# Designing a nanobody against a glutaredoxin

The target was a glutaredoxin from Candidatus Nanohalobia, a member of a family of small proteins known for thiol-disulfide exchange.

Target sequence: MSEEIEVFTTPTCPYCTKIKKWLDENNHSYKEHNVGEDKEQAKRMIQRTGQRGVPQTFIGDETVLGFQPDKIEKAIQKEIES

Starting nanobody (VHH, 126 residues): QVQLVESGGGLVQAGGSLRLSCAASGNISNIRTMGWYRQTPGSQRELVATIDLSRLLPAGNTNYVDSVKGRFTISGDNAKNTVYLQMSSLKPEDTAVYYCNLHQYDLRYYIMYFYWGQGTQVTVSS

A model of the two together, with the target as the first chain:
């Protein structure tokens, strides 16, 4: 029922700042992976999605590329109902 | 395809200064930010300084990790797609490989691609 949200970011990415602010304002808990500093999480992100850009949001088995809050909310709702 | 080439590293005595350079080439349209990270053996990379290379402002916004504030200065030359890190009052704990970093936006996904240079060694002797 509960799903862990993971957000892959770098400190200098404006879209990463926006997605974290959106998650905070909407009361979604998440674990942040700073892929500028954490090479292992950068590899995991790229292996799972084939994409090297940030932000990326993992919600259980779902992934959302970039700052797309409508898709993140839809993915969160889907994981709650499954 | 973006290439980043760092230069200016070396050995310096504590209290000394170095100036690092990083030049970007290749498909360098839509650059948003450039910056510097550093890494010591056995540790993750640490963000050191960033600069916003917006062409709307003569001087981009800068940010620094607390441990280098007042000692390091990042600056940019937008015409050459180059950033500099002026390091002053160097301490042995500043010894690291310094990596240049670049973020480039992609309008397709509201996403930022990031790229790394090969790194340049800075060694500060006591």
């Amino acid at each position: 029922m509960s799903e862990e949200i993971e957000v892959f970011t770098t400190p200098t990415c404006p879209y990463c700042t926006k997605i974290k602010k959106w998650l905070d304002e909407n009361n979604h808990s998440y674990k942040e992976h700073n892929v500028g500093e954490d090479k292992e999480q950068a590899k995991r992100m790229i292996q799972r999605t084939g994409q090297r850009g940030v932000p990326q949001t993992f919600i259980g088995d779902e992934t959302v590329l970039g700052f797309q809050p409508d898709k993140i909310e839809k993915a969160i709702q889907k994981e709650i109902e499954s | 395809q973006v290439q980043l080439v760092e230069s200016g590293g070396g050995l310096v005595q504590a209290g000394g200064s170095l100036r690092l350079s990083c030049a970007a080439s290749g498909n360098i349209s839509n650059i948003r930010t450039m910056g510097w990270y550093r890494q010591t053996p056995g540790s993750q990379r640490e963000l050191v300084a960033t600069i916003d290379l917006s062409r709307l402002l003569p001087a981009g916004n800068t940010n620094y990790v607390d441990s280098v504030k007042g000692r390091f200065t990042i600056s940019g030359d937008n015409a050459k797609n180059t950033v500099y890190l002026q390091m002053s009052s160097l301490k042995p704990e500043d010894t690291a490989v310094y990596y240049c970093n670049l973020h480039q936006y992609d309008l397709r996904y509201y996403i930022m691609y990031f790229y790394w240079g090969q790194g340049t060694q800075v060694t500060v002797s006591s």

Numbering ran sequentially along each chain, without an antibody scheme. The target site consisted mostly of loops, spanning Thr10 to Cys13, Val35 to Asp38, Gln51 to Pro55, and Gly66 to Phe67. Helices added residues including Pro14, Tyr15, Lys18 and Met45, and a strand supplied Leu65.

All structures and binding effects were computed rather than measured. Each trial applied swaps to the baseline, the best nanobody so far. The starting design had no reliably predicted binding position.

## Trial 1: I111N+Y113F+F114N

The swaps replaced Ile111, Tyr113 and Phe114 in the binder's third variable loop, CDR3, where no contacts could be assigned. When they were introduced, predicted binding weakened, and the baseline stayed. The variant's placement was also uncertain, so contacts offered no explanation.

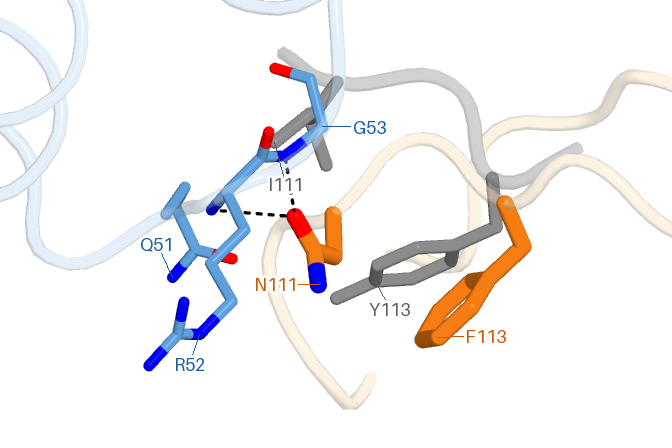
I111N and Y113F near target Gln51, Arg52 and Gly53, with the old binder overlaid on the new pose (old side chains gray, new ones orange, target blue). Throughout, dashed lines are the polar contacts of just the one model drawn; a bond that most other predictions lack is treated as absent in the text.

## Trial 2: H103P+I111M

Binder His103 and Ile111, both in CDR3, had no established partners. The variant's predicted binding was on par with the baseline's, and it was set aside. It too lacked a dependable pose.

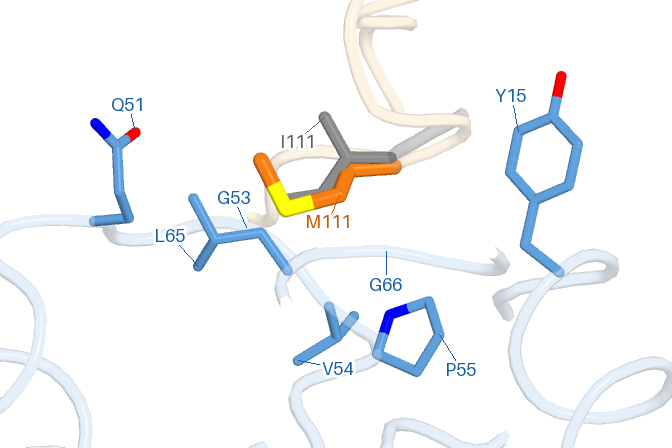
I111M near target Gly53, Val54, Leu65 and Gly66.

## Trial 3: T33I

Binder Thr33 in CDR1, its contacts unknown, became isoleucine. The prediction amounted to a neutral change, and threonine stayed. The binder's position remained unresolved.

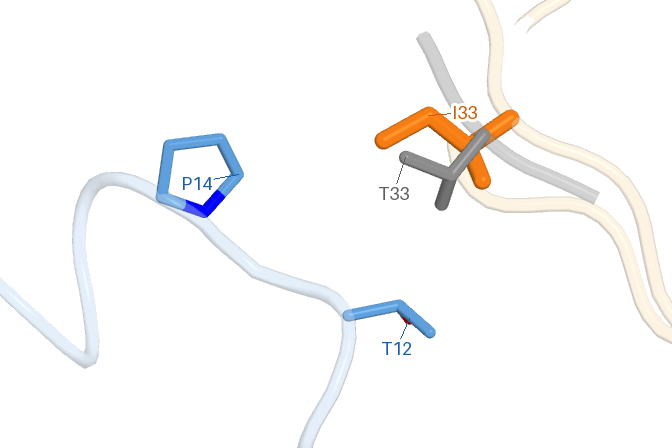
T33I beside target Thr12 and Pro14.

## Trial 4: I111V

Binder Ile111, still without assigned contacts, was shortened by one carbon. With this swap, the complex was predicted to be far more stable, and it became the baseline. The binder now had a defined pose, with Val111 against target Gly53, Val54, Leu65 and Gly66. This surface probably suited a compact hydrophobic group better than a longer one.

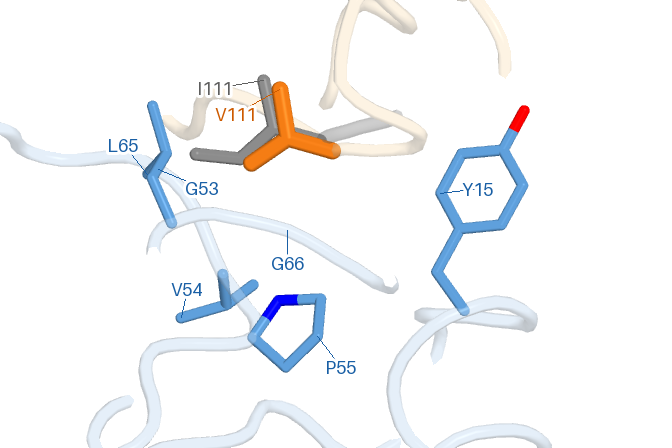
I111V among target Gly53, Val54, Leu65 and Gly66.

## Trial 5: F114W

Binder Phe114, nestled against target Val35, Met45, Arg52 and Val54, became tryptophan. The mutant looked like a large step backward in predicted binding and was dropped. Trp114 kept those partners, reached target Ala42 and hydrogen-bonded to the Arg52 backbone, while binder His103 gained a hydrogen bond to target Thr12. These gains did not explain the loss, though the larger ring may have strained the fit.

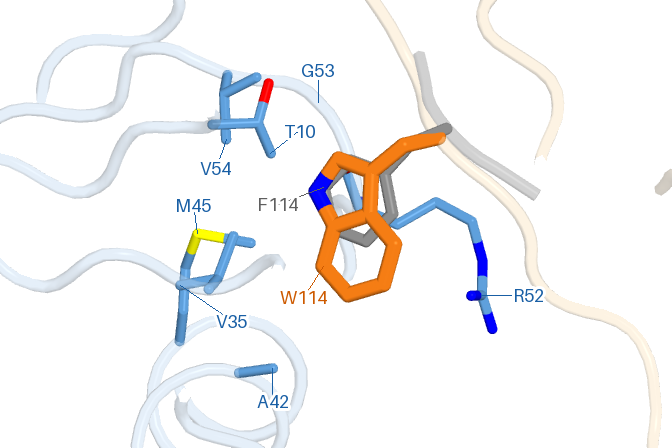
F114W among target Val35, Ala42, Met45, Arg52 and Val54.

## Trial 6: Y105D

Binder Tyr105 in CDR3 made no lasting target contact. When aspartate replaced it, predicted binding improved, giving a new baseline. Asp105 lay against target Tyr15 and hydrogen-bonded to it, and binder Phe114 gained a backbone-to-backbone hydrogen bond with target Arg52. The short carboxylate was plausibly well placed to accept a bond from the tyrosine hydroxyl.

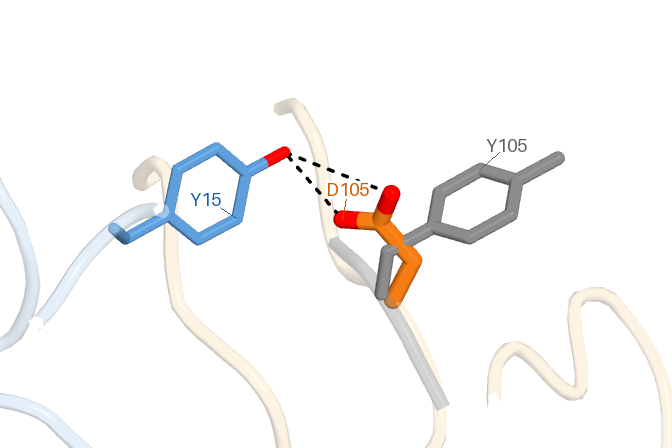
Y105D beside target Tyr15.

## Trial 7: T33K+Y110W+Y113H

Binder Thr33 grazed target Thr12, and binder Tyr113 rested on target Gly53. In CDR3, Tyr110 lay against target Tyr15 and Phe67, pairing backbones with the latter. This variant's predicted binding was much weaker than the baseline's, and it was discarded. No reliable pose remained, and no single swap could be blamed.

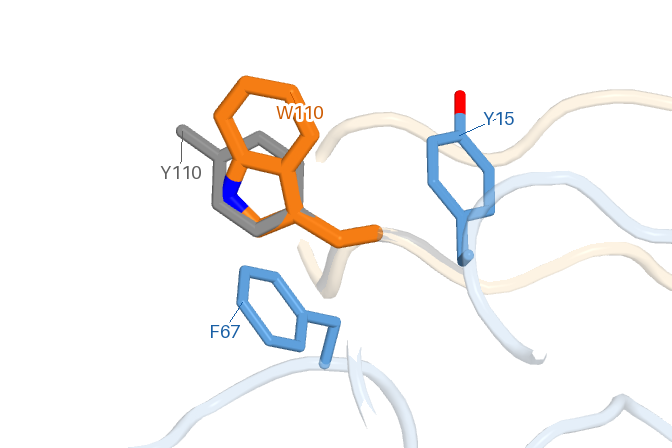
Y110W beside target Tyr15 and Phe67.

## Trial 8: T33Q+Y113G+F114D

These swaps replaced binder Thr33 near target Thr12, binder Tyr113 on target Gly53, and binder Phe114 on the patch around target Met45. The predicted result was a major setback, so the baseline stood. The variant could not be placed with confidence. Removing two rings and bringing charge to a largely nonpolar patch were plausible causes.

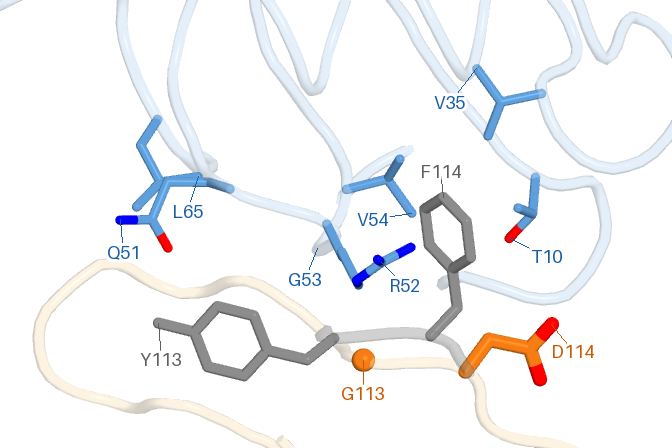
F114D and Y113G near target Val35, Arg52, Gly53 and Val54.

## Trial 9: R32Y+D105N

Binder Arg32 in CDR1 brushed target Pro14, while binder Asp105 hydrogen-bonded to target Tyr15. With both swapped, the complex was expected to be far less stable, and neither swap was kept. The pose became uncertain. Either the lost charge at 105 or the new ring at 32 might have been responsible.

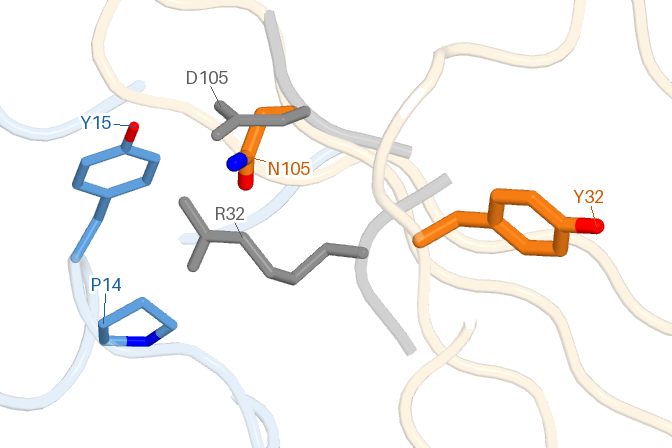
D105N and R32Y near target Pro14 and Tyr15.

## Trial 10: H103K+Y110K

Lysines replaced binder His103, which touched and hydrogen-bonded to target Thr10, and binder Tyr110, which met target Tyr15 and Phe67. In the prediction this looked like a step backward, and it was dropped. Lys110 preserved the tyrosine's contacts, but Lys103 only skimmed target Thr12. Contacts from binder framework residues Tyr37, Gln44 and Arg45 to target Gly36 or Glu37 disappeared, suggesting a wider shift in fit.

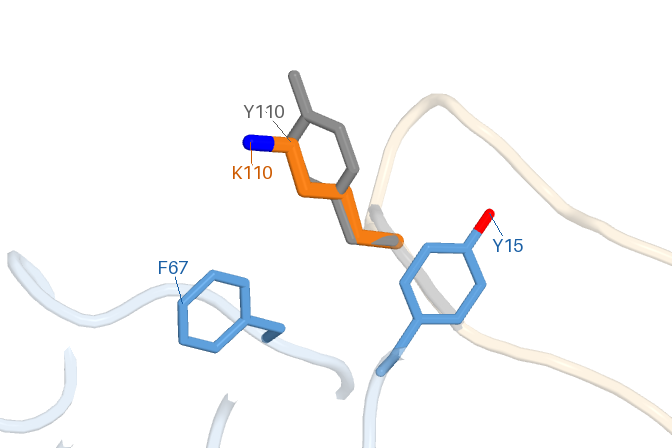
Y110K beside target Tyr15 and Phe67.

## Trial 11: H103E

Binder His103, the partner of target Thr10, was swapped alone. When glutamate was introduced, predicted binding was essentially unchanged, and the baseline stayed. Glu103 hydrogen-bonded to target Thr10 and Thr12, while binder Thr33 and Arg45 settled against target Thr12 and Glu37, respectively. Lost backbone bonds, from binder Tyr109 to target Phe67 and binder Phe114 to target Arg52, may have offset those gains.

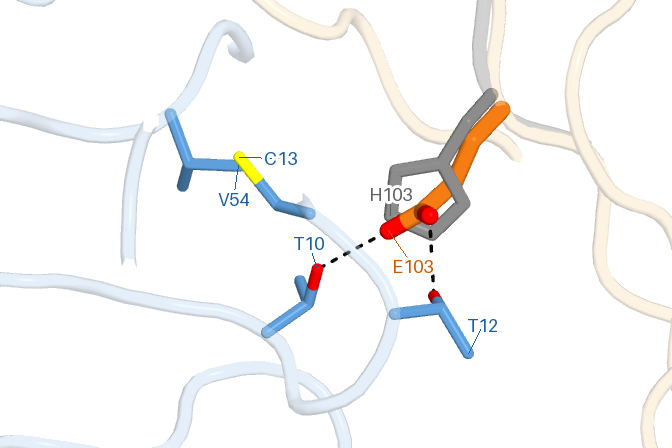
H103E near target Thr10, Thr12 and Cys13.

## Trial 12: D105W+Y109S

Binder Asp105 bonded to target Tyr15, and Tyr109 in CDR3 paired backbones with target Phe67. The double variant's computed binding was far weaker than the baseline's, and it was rejected. Trp105 merely brushed Tyr15, and Ser109 only grazed target Leu65, Gly66 and Phe67. Losing both hydrogen bonds likely contributed.

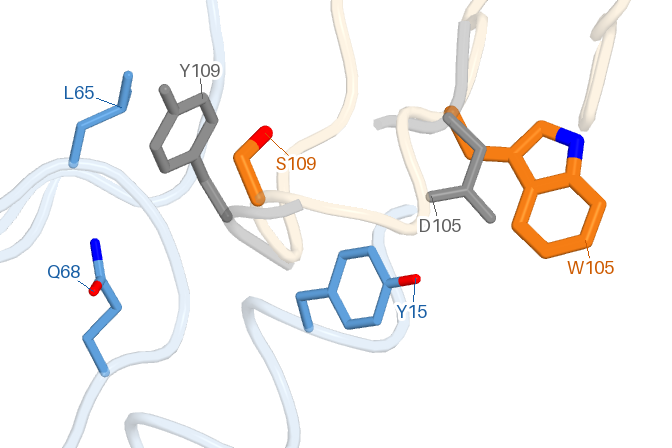
Y109S and D105W near target Tyr15, Leu65 and Gln68.

## Trial 13: H103E+Y109M+Y110Q

Binder His103 engaged target Thr10. Binder Tyr109 and Tyr110 both bonded to the backbone of target Phe67, with Tyr110 also resting on that residue and target Tyr15. The predicted result was an improvement, and all three swaps entered the baseline.

Glu103 bonded to target Thr10 and Thr12, while Met109 made only glancing contacts. Gln110 kept the tyrosine's contacts and added a hydrogen bond to target Lys18. Binder Thr33 and Arg45 gained packing as in trial 11, although binder Val111 left target Gly66. Since H103E alone had been neutral, the benefit probably required one or both other swaps, perhaps through the Lys18 bond.

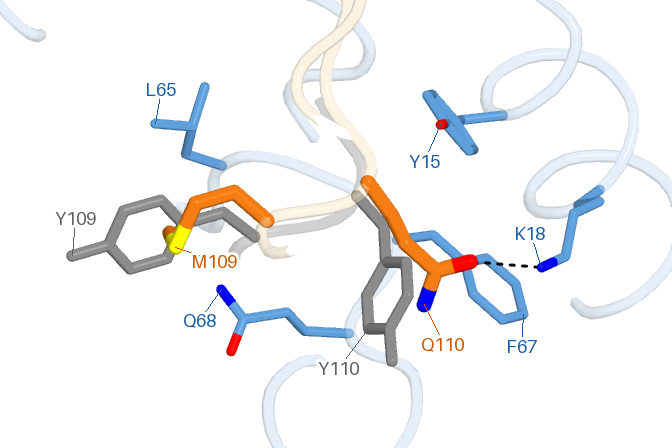
Y110Q and Y109M near target Tyr15, Lys18 and Phe67.

## Trial 14: T33Y+D105A+Y115I

Binder Thr33, Asp105 and CDR3 residue Tyr115 contacted target Thr12, Tyr15 and Arg52, respectively. With these swaps, the modelled complex was less stable, so the baseline held. Tyr33 still met Thr12, but Ala105 lost the hydrogen bond and Ile115 had no consistent partner. Binder Phe114 reached target Thr10, yet it and binder Tyr113 each lost an interaction with Arg52. A looser hold on Tyr15 and Arg52 was the likely cost.

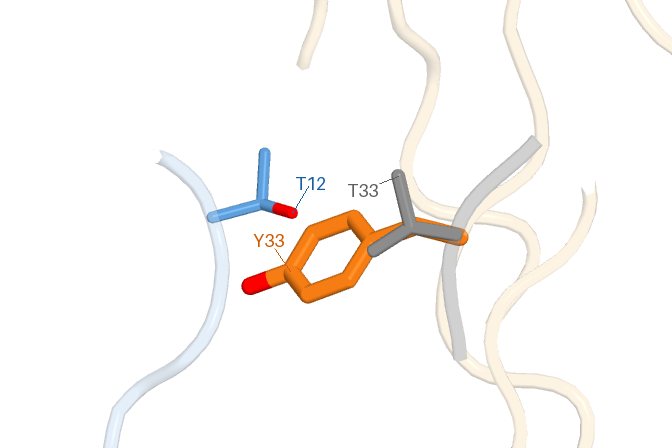
T33Y beside target Thr12.

## Trial 15: Q110G

This swap removed the side chain of binder Gln110, which touched target Tyr15 and Phe67 and bonded to Lys18. The mutant looked like a step backward in predicted binding, and glutamine stayed. Gly110 retained only the backbone bond to Phe67, and binder Val111 lost target Val54. Backbone pairing apparently could not make up for the missing side chain.

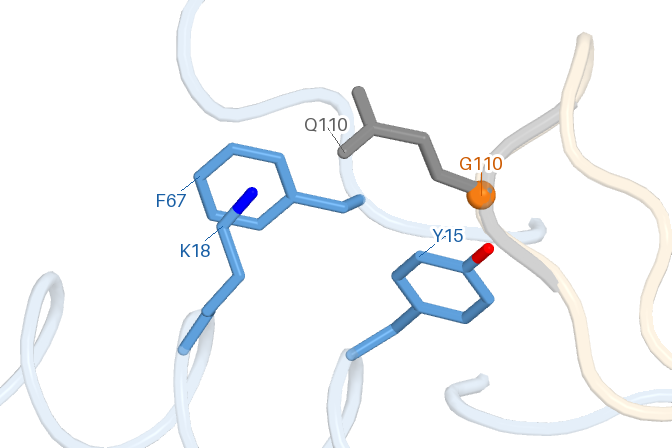
Q110G near target Tyr15, Lys18 and Phe67.

## Trial 16: V111A+F114H

Binder Val111 touched target Gly53, Val54 and Leu65, while binder Phe114 covered target Val35, Met45, Arg52 and Val54. When both swaps were introduced, predicted binding weakened, and they were dropped. Ala111 reached only Leu65. His114 touched and bonded to target Thr10 and kept some backbone bonding to Arg52, but lost the phenylalanine's packing. The new polar contact probably could not repay the lost hydrophobic burial.

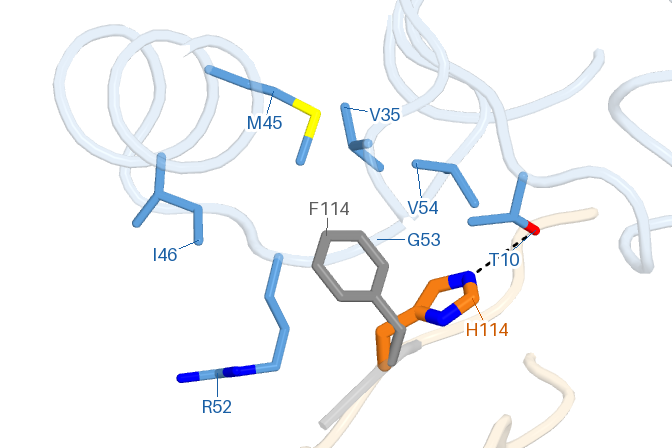
F114H among target Thr10, Val35, Met45 and Arg52.

## Trial 17: M112P

Binder Met112 in CDR3 lay across target Cys13, Pro14 and Tyr15 and paired backbones with Val54. The proline variant's predicted binding was much weaker than the baseline's, so methionine stayed. No trustworthy pose emerged. Proline, with its rigid ring and no backbone amide hydrogen, likely disrupted both pairing and packing.

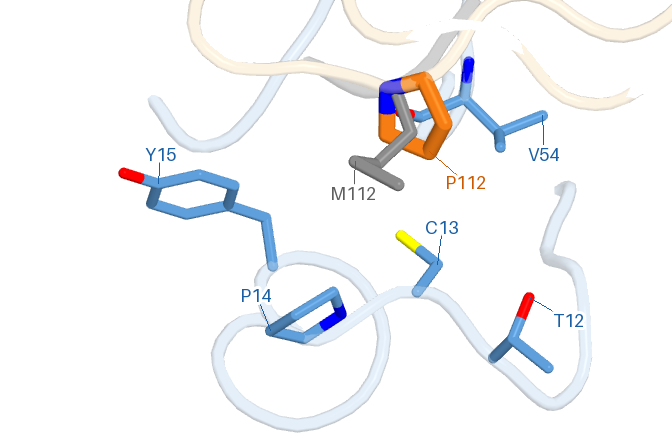
M112P near target Cys13, Pro14, Tyr15 and Val54.

## Trial 18: T33I+Y113W

Binder Thr33 rested on target Thr12, and binder Tyr113 on target Arg52 and Gly53. The prediction amounted to an improvement, and the pair joined the baseline. Both new residues kept those contacts, and Trp113 also reached target Leu65. Binder Glu103 gained packing against target Thr10, while binder Val111 lost target Val54. The broader ring plausibly helped, but T33I had been tried alone only in the starting design, so the credit could not be divided.

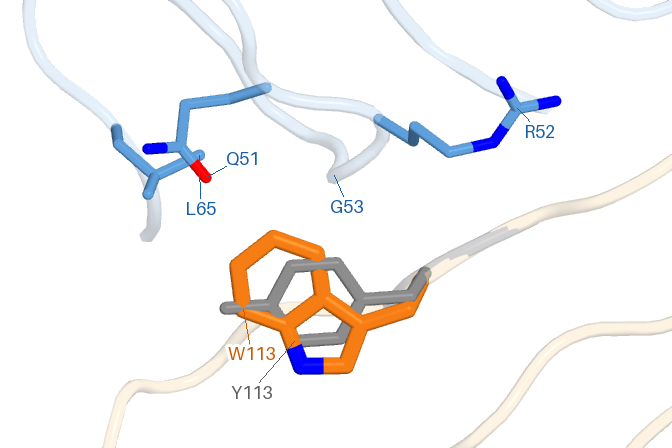
Y113W near target Arg52, Gly53 and Leu65.

## Trial 19: L107P

Binder Leu107 in CDR3 made only slight contact with target Tyr15. With proline there, the complex was predicted to be about as stable as before, and leucine stayed. Pro107 likewise grazed Tyr15, while binder framework residue Trp116 traded target Gly36 for Ala42. Position 107 seemed peripheral enough to tolerate the swap.

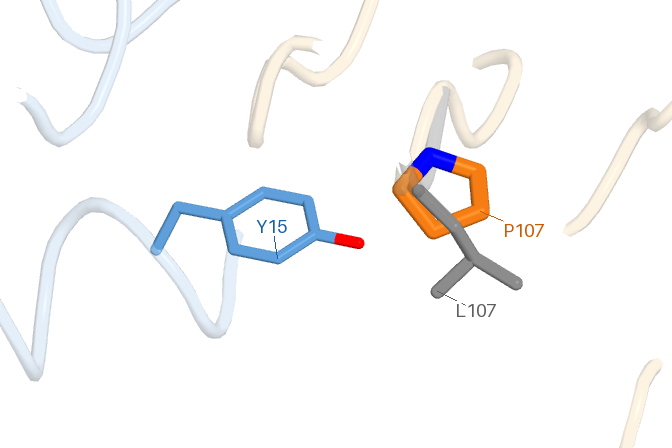
L107P beside target Tyr15.

## The final design

The best design came from trial 18 and carried T33I+H103E+Y105D+Y109M+Y110Q+I111V+Y113W. Its predicted binding was far better than the starting nanobody's, with a confidently modelled interface.

Final sequence: QVQLVESGGGLVQAGGSLRLSCAASGNISNIRIMGWYRQTPGSQRELVATIDLSRLLPAGNTNYVDSVKGRFTISGDNAKNTVYLQMSSLKPEDTAVYYCNLEQDDLRMQVMWFYWGQGTQVTVSS

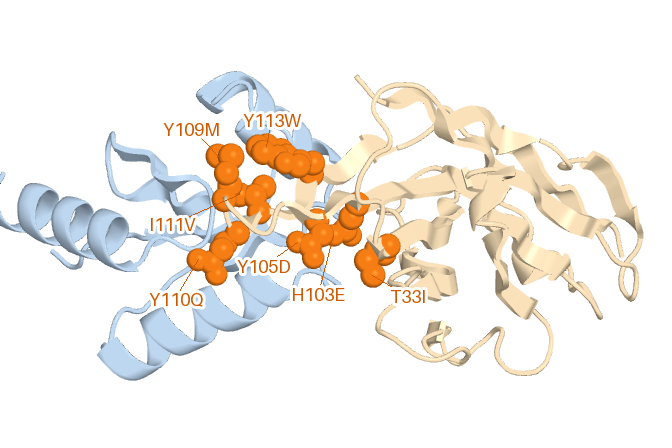
The final complex, with the target pale blue, the binder pale orange and side chains that differ from the start as orange spheres.

## What this target wanted from a binder

The predictions favored a hydrophobic CDR3 stretch, secured by backbone hydrogen bonds to target Arg52, Val54 and Phe67. Compact Val111 sat against target Gly53 and Leu65, and flexible Met112 covered target Cys13 to Tyr15. Broad Trp113 spanned target Arg52, Gly53 and Leu65, Phe114 occupied the patch around target Val35 and Met45, and aromatic Tyr115 flanked target Arg52.

Around that core, they favored polar partners: binder Glu103 for target Thr10 and Thr12 (though histidine did about as well), binder Asp105 for target Tyr15, and binder Gln110 for target Lys18. Binder Ile33 and Thr50 added packing at target Thr12, while the framework lay along target Val35 to Lys39.

The clearest binder choices to avoid, each predicted to be worse in a single-swap comparison, were tyrosine at 105, glycine at 110, isoleucine at 111, proline at 112 and tryptophan at 114. Polar residues at 114, lysine at 103 and other replacements for Asp105 were disfavored only in combination with further swaps. Overall, the predictions favored side chains of fitting size and chemistry over those that simply touched more of the target.